Client: The target is the flagella basal body P-ring formation protein FlgA from Rhodobacterales: MQRLVLLCLAAFLAAPPARAGTVVPARPIRGQSILTAGDLTLSDADTPGALSSIEEAVGKEAKVTLYTGRPILVNQIGEPALVERNQLVRMTYADGRLSITAEGRALDRAGVGEEVRVMNLTSRQVVTGQVTPRGGVMVAR

The starting nanobody, numbered sequentially along its chain, is: QVQLVESGGGLVQVGGSLRLSCVVSGSISRNSFLGWYRQAPGKRREMVADIDSGGRTDYAGSVKGRFTISRDNAKKTSYLQMNNVKPEDTGVYYCRLIQDRSYWGQGTQVTVSS

The predicted pose of the binder on its target:
Amino acid sequence: MQRLVLLCLAAFLAAPPARAGTVVPARPIRGQSILTAGDLTLSDADTPGALSSIEEAVGKEAKVTLYTGRPILVNQIGEPALVERNQLVRMTYADGRLSITAEGRALDRAGVGEEVRVMNLTSRQVVTGQVTPRGGVMVAR
Amino acid sequence: QVQLVESGGGLVQVGGSLRLSCVVSGSISRNSFLGWYRQAPGKRREMVADIDSGGRTDYAGSVKGRFTISRDNAKKTSYLQMNNVKPEDTGVYYCRLIQDRSYWGQGTQVTVSS
Repeated sequence: MQRLVLLCLAAFLAAPPARAGTVVPARPIRGQSILTAGDLTLSDADTPGALSSIEEAVGKEAKVTLYTGRPILVNQIGEPALVERNQLVRMTYADGRLSITAEGRALDRAGVGEEVRVMNLTSRQVVTGQVTPRGGVMVAR
Repeated sequence: QVQLVESGGGLVQVGGSLRLSCVVSGSISRNSFLGWYRQAPGKRREMVADIDSGGRTDYAGSVKGRFTISRDNAKKTSYLQMNNVKPEDTGVYYCRLIQDRSYWGQGTQVTVSS
């Protein structure tokens, strides 16, 4: 008599959890080259900090040489470079009320939307900013 | 905290039109870029269009003349007007804001059918 409704809602009756995949190179990938889907495959390894999605890697730049079968770490890839180390760049200080521009020298290689260190050529101060789609650097103060 | 929300994706017939919107919650800097990117399965995420706060635009060659990006600074909104769409325009469309850092929306699916 009387169904006590079981609140055992912890029934993860779903199919077994999908195996965690880790993205590895299918062949050696030189640093500064652009990743393609054909360069990548999944491995059964479960490595902390490693990429798990081939889709998210395609079109990114290898920041170091990547070796066949070794897990690719998230920090080993990034946006394709738009700004090179030692490149002269236009700096814009984005403070919301003033728009100040200066000339700077990039200290890092970086792609659109990535952080880059830049030395202001007038003040010699090093600041960090974001690479813009136009090849400049936007600095927040 | 800055967040971007896309809307307006869906199914559209070849040759048709669709308008995507991206609303930014939080602060937008005076010197900022709003943009639209897209990704088809197995392909890289690619720039479609971007616009700076002064209204200057840039477009991928494959969409120039068919797509128009705009922004309404008062509404903190970016729009992508897609005209004369083609099957190759199918993909997930992402809004991007670049200012103090780079921000992405979660994407909206656009599917072009015959």

Where does it sit?

Consultant: Its CDR loops meet target residues 92 to 99, Val112, Gly113 and the stretch from Gln130 to Met138, while its framework reaches Glu55 and Gly59. All structures and binding effects here are computed and would need experimental confirmation.

Client: What about F33Q+D100S? In CDR1, Phe33 rests on the target's Thr132, Pro133, Arg134 and Met138; in CDR3, Asp100's backbone hydrogen-bonds to target Gln130.

Consultant: The pair is predicted to weaken binding sharply, leaving no reliable pose. Polar glutamine may suit that largely nonpolar patch poorly, though either replacement could be responsible.

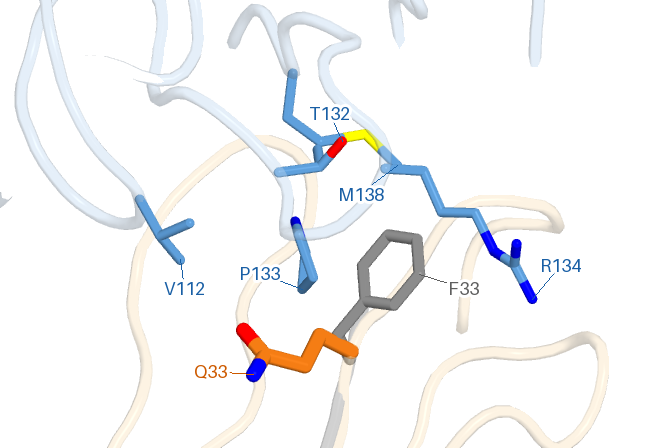
F33Q near target Thr132, Pro133, Arg134 and Met138, with the old side chain gray, the new orange and target residues blue. The close-ups each come from a single predicted structure, whose polar contacts are dashed; the discussion ignores those that don't recur across predictions.

Client: And N31S+R101Y? Asn31 in CDR1 contacts target Thr92, Ala94 and Met138 and hydrogen-bonds to Ser99; Arg101 in CDR3 grazes Gln130.

Consultant: Expect a much weaker binder, with no dependable placement. Serine may be too short to preserve asparagine's contacts.

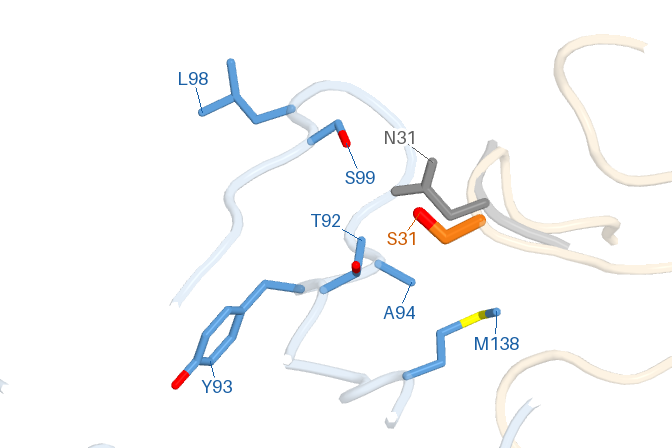
N31S overlaid on the parent pose, near target Thr92, Ala94 and Ser99.

Client: I98T+R101E changes CDR3, where Ile98 leans on target Pro133 and Arg101 brushes Gln130.

Consultant: Predicted binding falls steeply, and the pose is uncertain. Threonine offers less nonpolar surface, which may matter, but the charge reversal could contribute too.

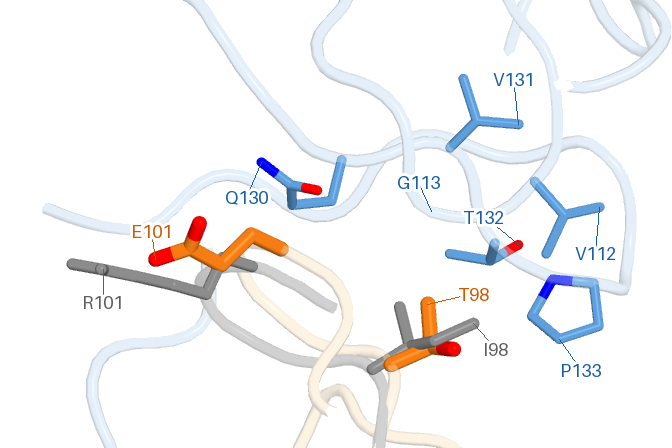
I98T+R101E overlaid on the parent pose, near target Gln130 and Pro133.

Client: R30S+R56S? Arg30 lies against target Gly96, and in CDR2 Arg56's backbone bonds to target Arg134.

Consultant: This is predicted to strengthen binding and becomes the parent sequence. Ser30 hydrogen-bonds to Gly96's backbone, Ser56 keeps its predecessor's bond, and binder Ile98 gains contact with Gly113. Shedding positive charge near the target's Arg97 and Arg134 plausibly helps.

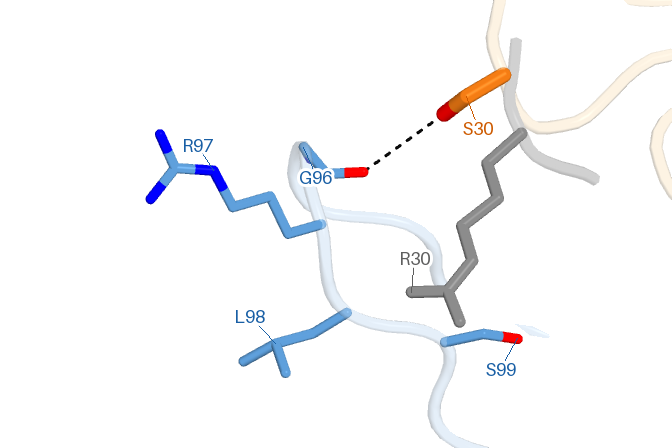
R30S beside target Gly96 and Arg97.

Client: What does R96H+R101L do? Arg96 in CDR3 touches target Val112 and bonds to its backbone; Arg101 skims Gln130.

Consultant: It is expected to be a far weaker binder. Both new residues make only glancing contact, while the binder loses its Ile98 contact with Gly113 and its Asp100 bond to Gln130. CDR3 may sit less snugly.

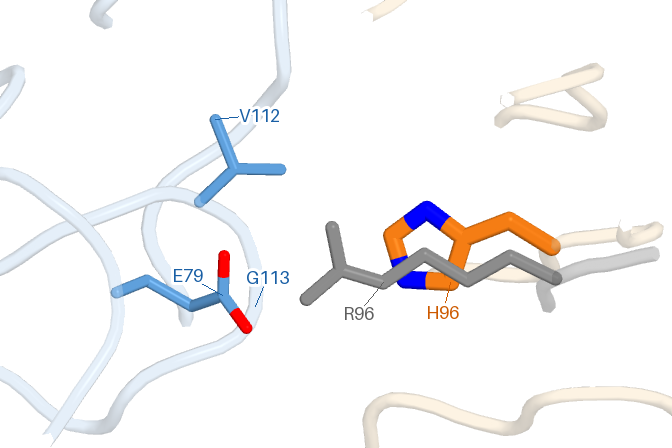
R96H beside target Val112 and Gly113.

Client: T57V+R101G? Thr57 in CDR2 and Arg101 only brush target Arg134 and Gln130, respectively.

Consultant: Predicted binding is essentially unchanged, so the parent sequence stays. Both contacts remain marginal, and binder Asp100 loses its Gln130 bond. Neither original side chain seems essential.

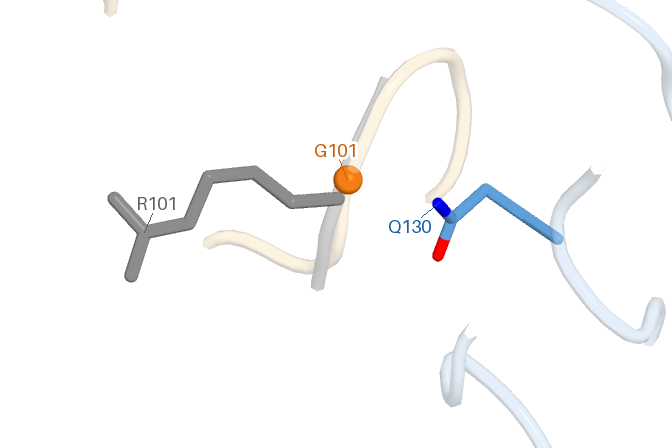
R101G beside target Gln130.

Client: Consider R96L+D100Y. Arg96 bonds to target Val112's backbone, and Asp100's backbone to Gln130.

Consultant: A stronger binder is expected, and both replacements carry forward. Leu96 grazes Val112 and Pro133, while Tyr100 settles against Ala94 and Ala140. Binder Ser29 and Ser30 also engage Ala94, although Gly42 loses a bond to Glu55. Covering the alanines with a ring may outweigh the lost bonds, but the replacements' effects cannot be separated.

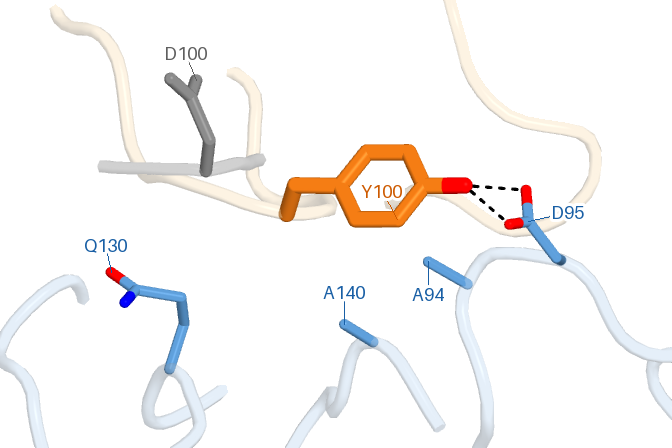
D100Y among target Ala94, Asp95, Gln130 and Ala140.

Client: D50Y+G54E is in CDR2. Asp50 touches target Pro133 and forms a salt bridge with Arg134; Gly54 skims Leu98.

Consultant: Binding is predicted to weaken greatly, with no credible pose. Tyrosine cannot make that salt bridge, a likely cost.

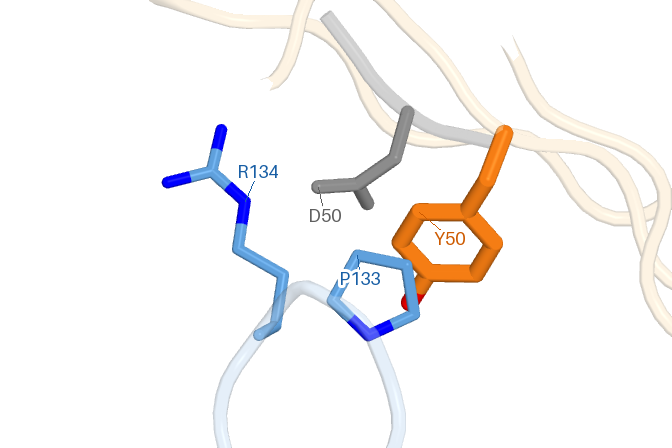
D50Y beside target Pro133 and Arg134.

Client: How about S32N+F33V? Ser32 grazes target Met138, and Phe33 covers Thr132, Pro133, Arg134 and Met138.

Consultant: These are predicted to strengthen binding, giving a new parent sequence. Asn32 still grazes Met138, and Val33 keeps only Pro133. Binder Ile98 shifts from Pro133 to Met138, Asp58 meets Arg134, and Gly42 regains Glu55, though Asn31 loses a bond to Gly96 and Asp52 a salt bridge with Arg134. A smaller, still nonpolar residue may let its neighbors settle closer.

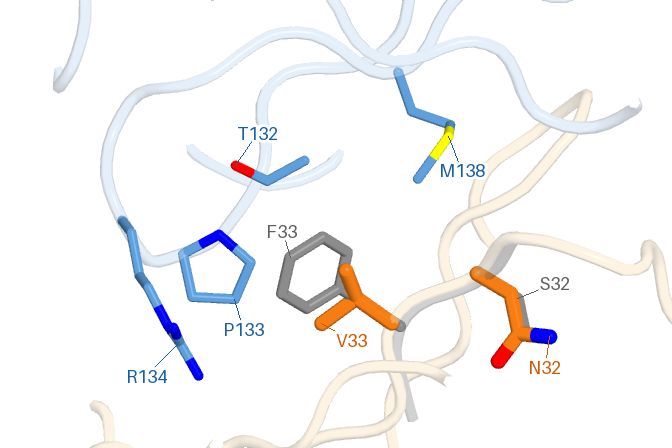
S32N+F33V near target Thr132, Pro133, Arg134 and Met138.

Client: L96W+S102E? Leu96 lightly touches target Val112 and Pro133; Ser102 in CDR3 hydrogen-bonds to Gly113 and Gln130.

Consultant: That design is expected to bind far more weakly and has no trustworthy pose. Both replacements add bulk, and glutamate lacks serine's hydrogen-bond-donating hydroxyl, so crowding or lost bonds could explain it.

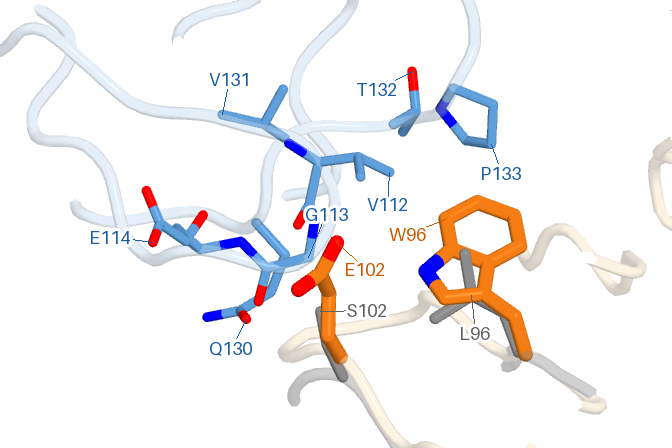
L96W+S102E overlaid on the parent pose, near target Val112, Gly113 and Gln130.

Client: And N32S+D52T? Asn32 brushes target Met138, and Asp52 in CDR2 rests on Leu98.

Consultant: The prediction is much weaker binding. Ser32 has no steady contact, and Thr52 merely grazes Arg134. Binder Tyr37 gains Pro133, but Ser30's bond to Ala94, Asn31's contact with Leu98 and Gly42's bond to Glu55 disappear, suggesting a shifted fit.

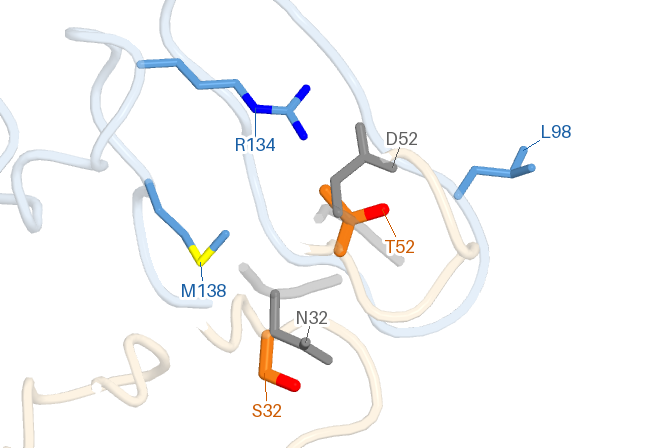
N32S+D52T near target Leu98, Arg134 and Met138.

Client: D50S+D58P? In CDR2, Asp50 pairs with target Arg134 and touches Pro133, while Asp58 lies against Arg134.

Consultant: It is predicted to weaken binding severely, without a settled pose. Two negative charges vanish beside the arginine, and proline may also distort the backbone.

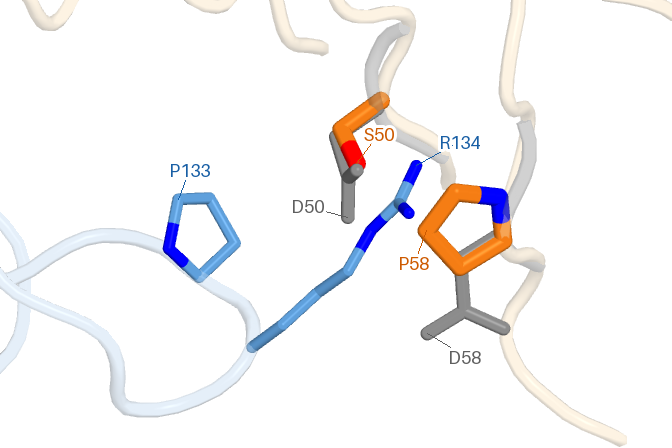
D50S+D58P overlaid on the parent pose, near target Pro133 and Arg134.

Client: What of D58F+L96R? Asp58 contacts target Arg134; Leu96 skims Val112 and Pro133.

Consultant: A far weaker binder is expected, its placement unclear. Earlier parent sequences accommodate Arg96, so suspicion leans toward losing the acid near Arg134, although the surroundings have since changed.

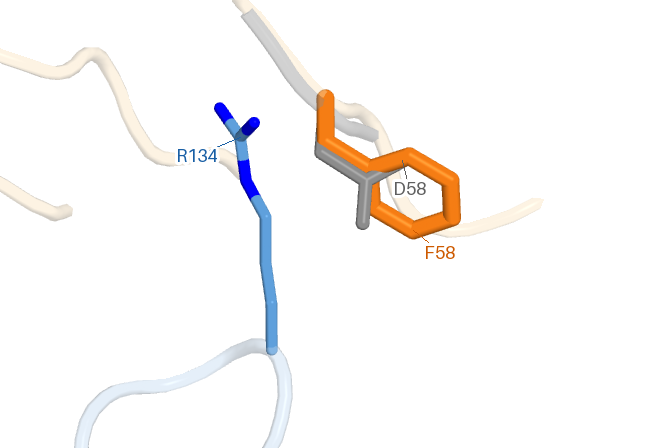
D58F overlaid on the parent pose, beside target Arg134.

Client: D52E+R101Q? Asp52 sits against target Leu98, and Arg101 grazes Gln130.

Consultant: Predicted binding holds about level, and neither is kept. The longer Glu52 forms a salt bridge with Arg134, Gln101 stays peripheral, and binder Asn31 gains Thr92 and Gly96. The contacts don't explain why this brings no benefit.

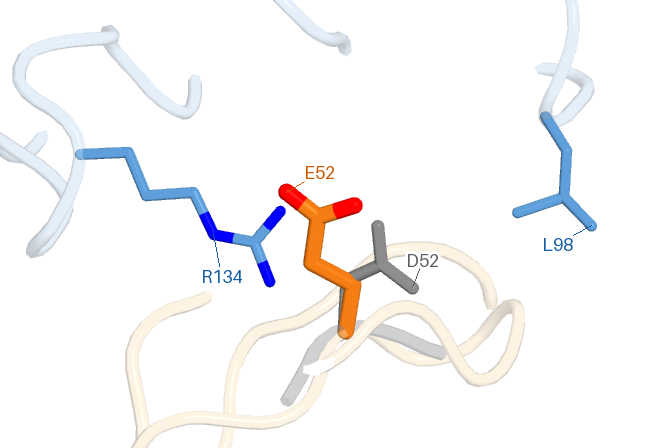
D52E near target Leu98 and Arg134.

Client: S29A+Y100R? Ser29 in CDR1 touches target Ala94, and Tyr100 covers Ala94 and Ala140.

Consultant: Little change in binding is predicted, so the parent sequence stands. Ala29 keeps Ala94, while Arg100 keeps Ala140 and forms a salt bridge with Asp95, perhaps offsetting the lost ring.

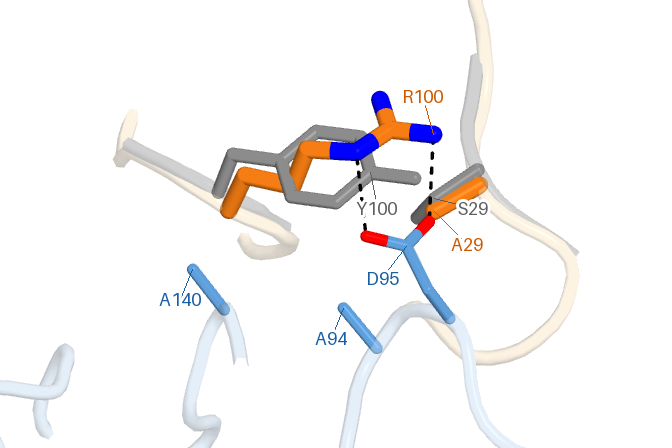
S29A+Y100R near target Ala94, Asp95 and Ala140.

Client: And N31D+D50E? Asn31 bonds to the backbone of target Tyr93 and Ala94 and touches Leu98; Asp50 meets Pro133 and pairs with Arg134.

Consultant: This is expected to be a much weaker binder, lacking a reliable pose. Aspartate loses asparagine's ability to donate side-chain hydrogen bonds, and glutamate may be too long despite keeping the charge.

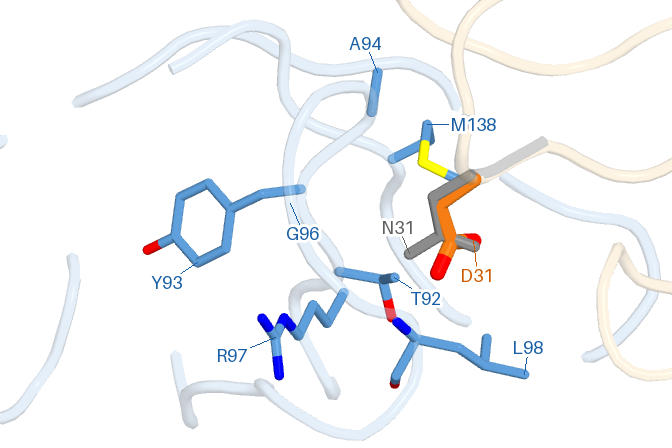
N31D overlaid on the parent pose, near target Tyr93, Ala94 and Leu98.

Client: Which design is best overall?

Consultant: R30S+S32N+F33V+R56S+R96L+D100Y has a confidently modelled interface and is expected to be a far stronger binder than the start: QVQLVESGGGLVQVGGSLRLSCVVSGSISSNNVLGWYRQAPGKRREMVADIDSGGSTDYAGSVKGRFTISRDNAKKTSYLQMNNVKPEDTGVYYCLLIQYRSYWGQGTQVTVSS

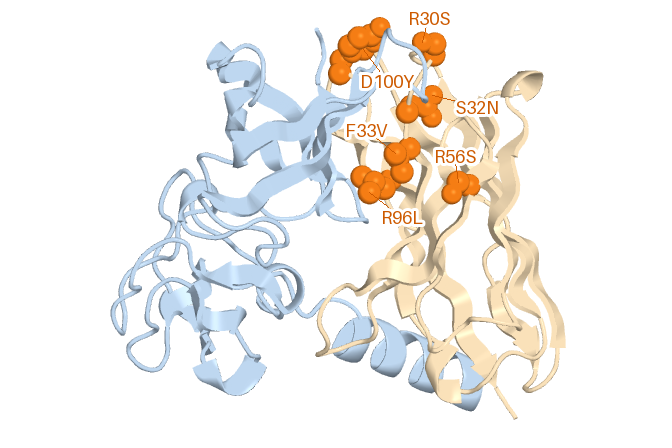
The final complex, with the target pale blue, the binder pale orange and changed side chains as orange spheres.

Client: So what does this target want?

Consultant: The predictions favor acidic residues facing the target's Arg134, particularly Asp50 and Asp58, with serine at nearby binder position 56. Along the target's Tyr93 to Gly96 backbone, they favor compact hydrogen-bonding partners, Ser30 and Asn31. Nonpolar Val33 suits target Pro133, Ile98 suits Thr132 and Met138, and small, polar Ser102 bonds to Gly113 and Gln130. Binder position 100 accepts tyrosine over the alanines or arginine reaching Asp95, while 101 tolerates glycine or glutamine.

They argue against replacing binder Asn31, Asp50 or Asp58, putting polar residues at 33 or 98, or adding bulk at 102 and rings at 96. Because the replacements come in pairs, each single-position preference remains an inference.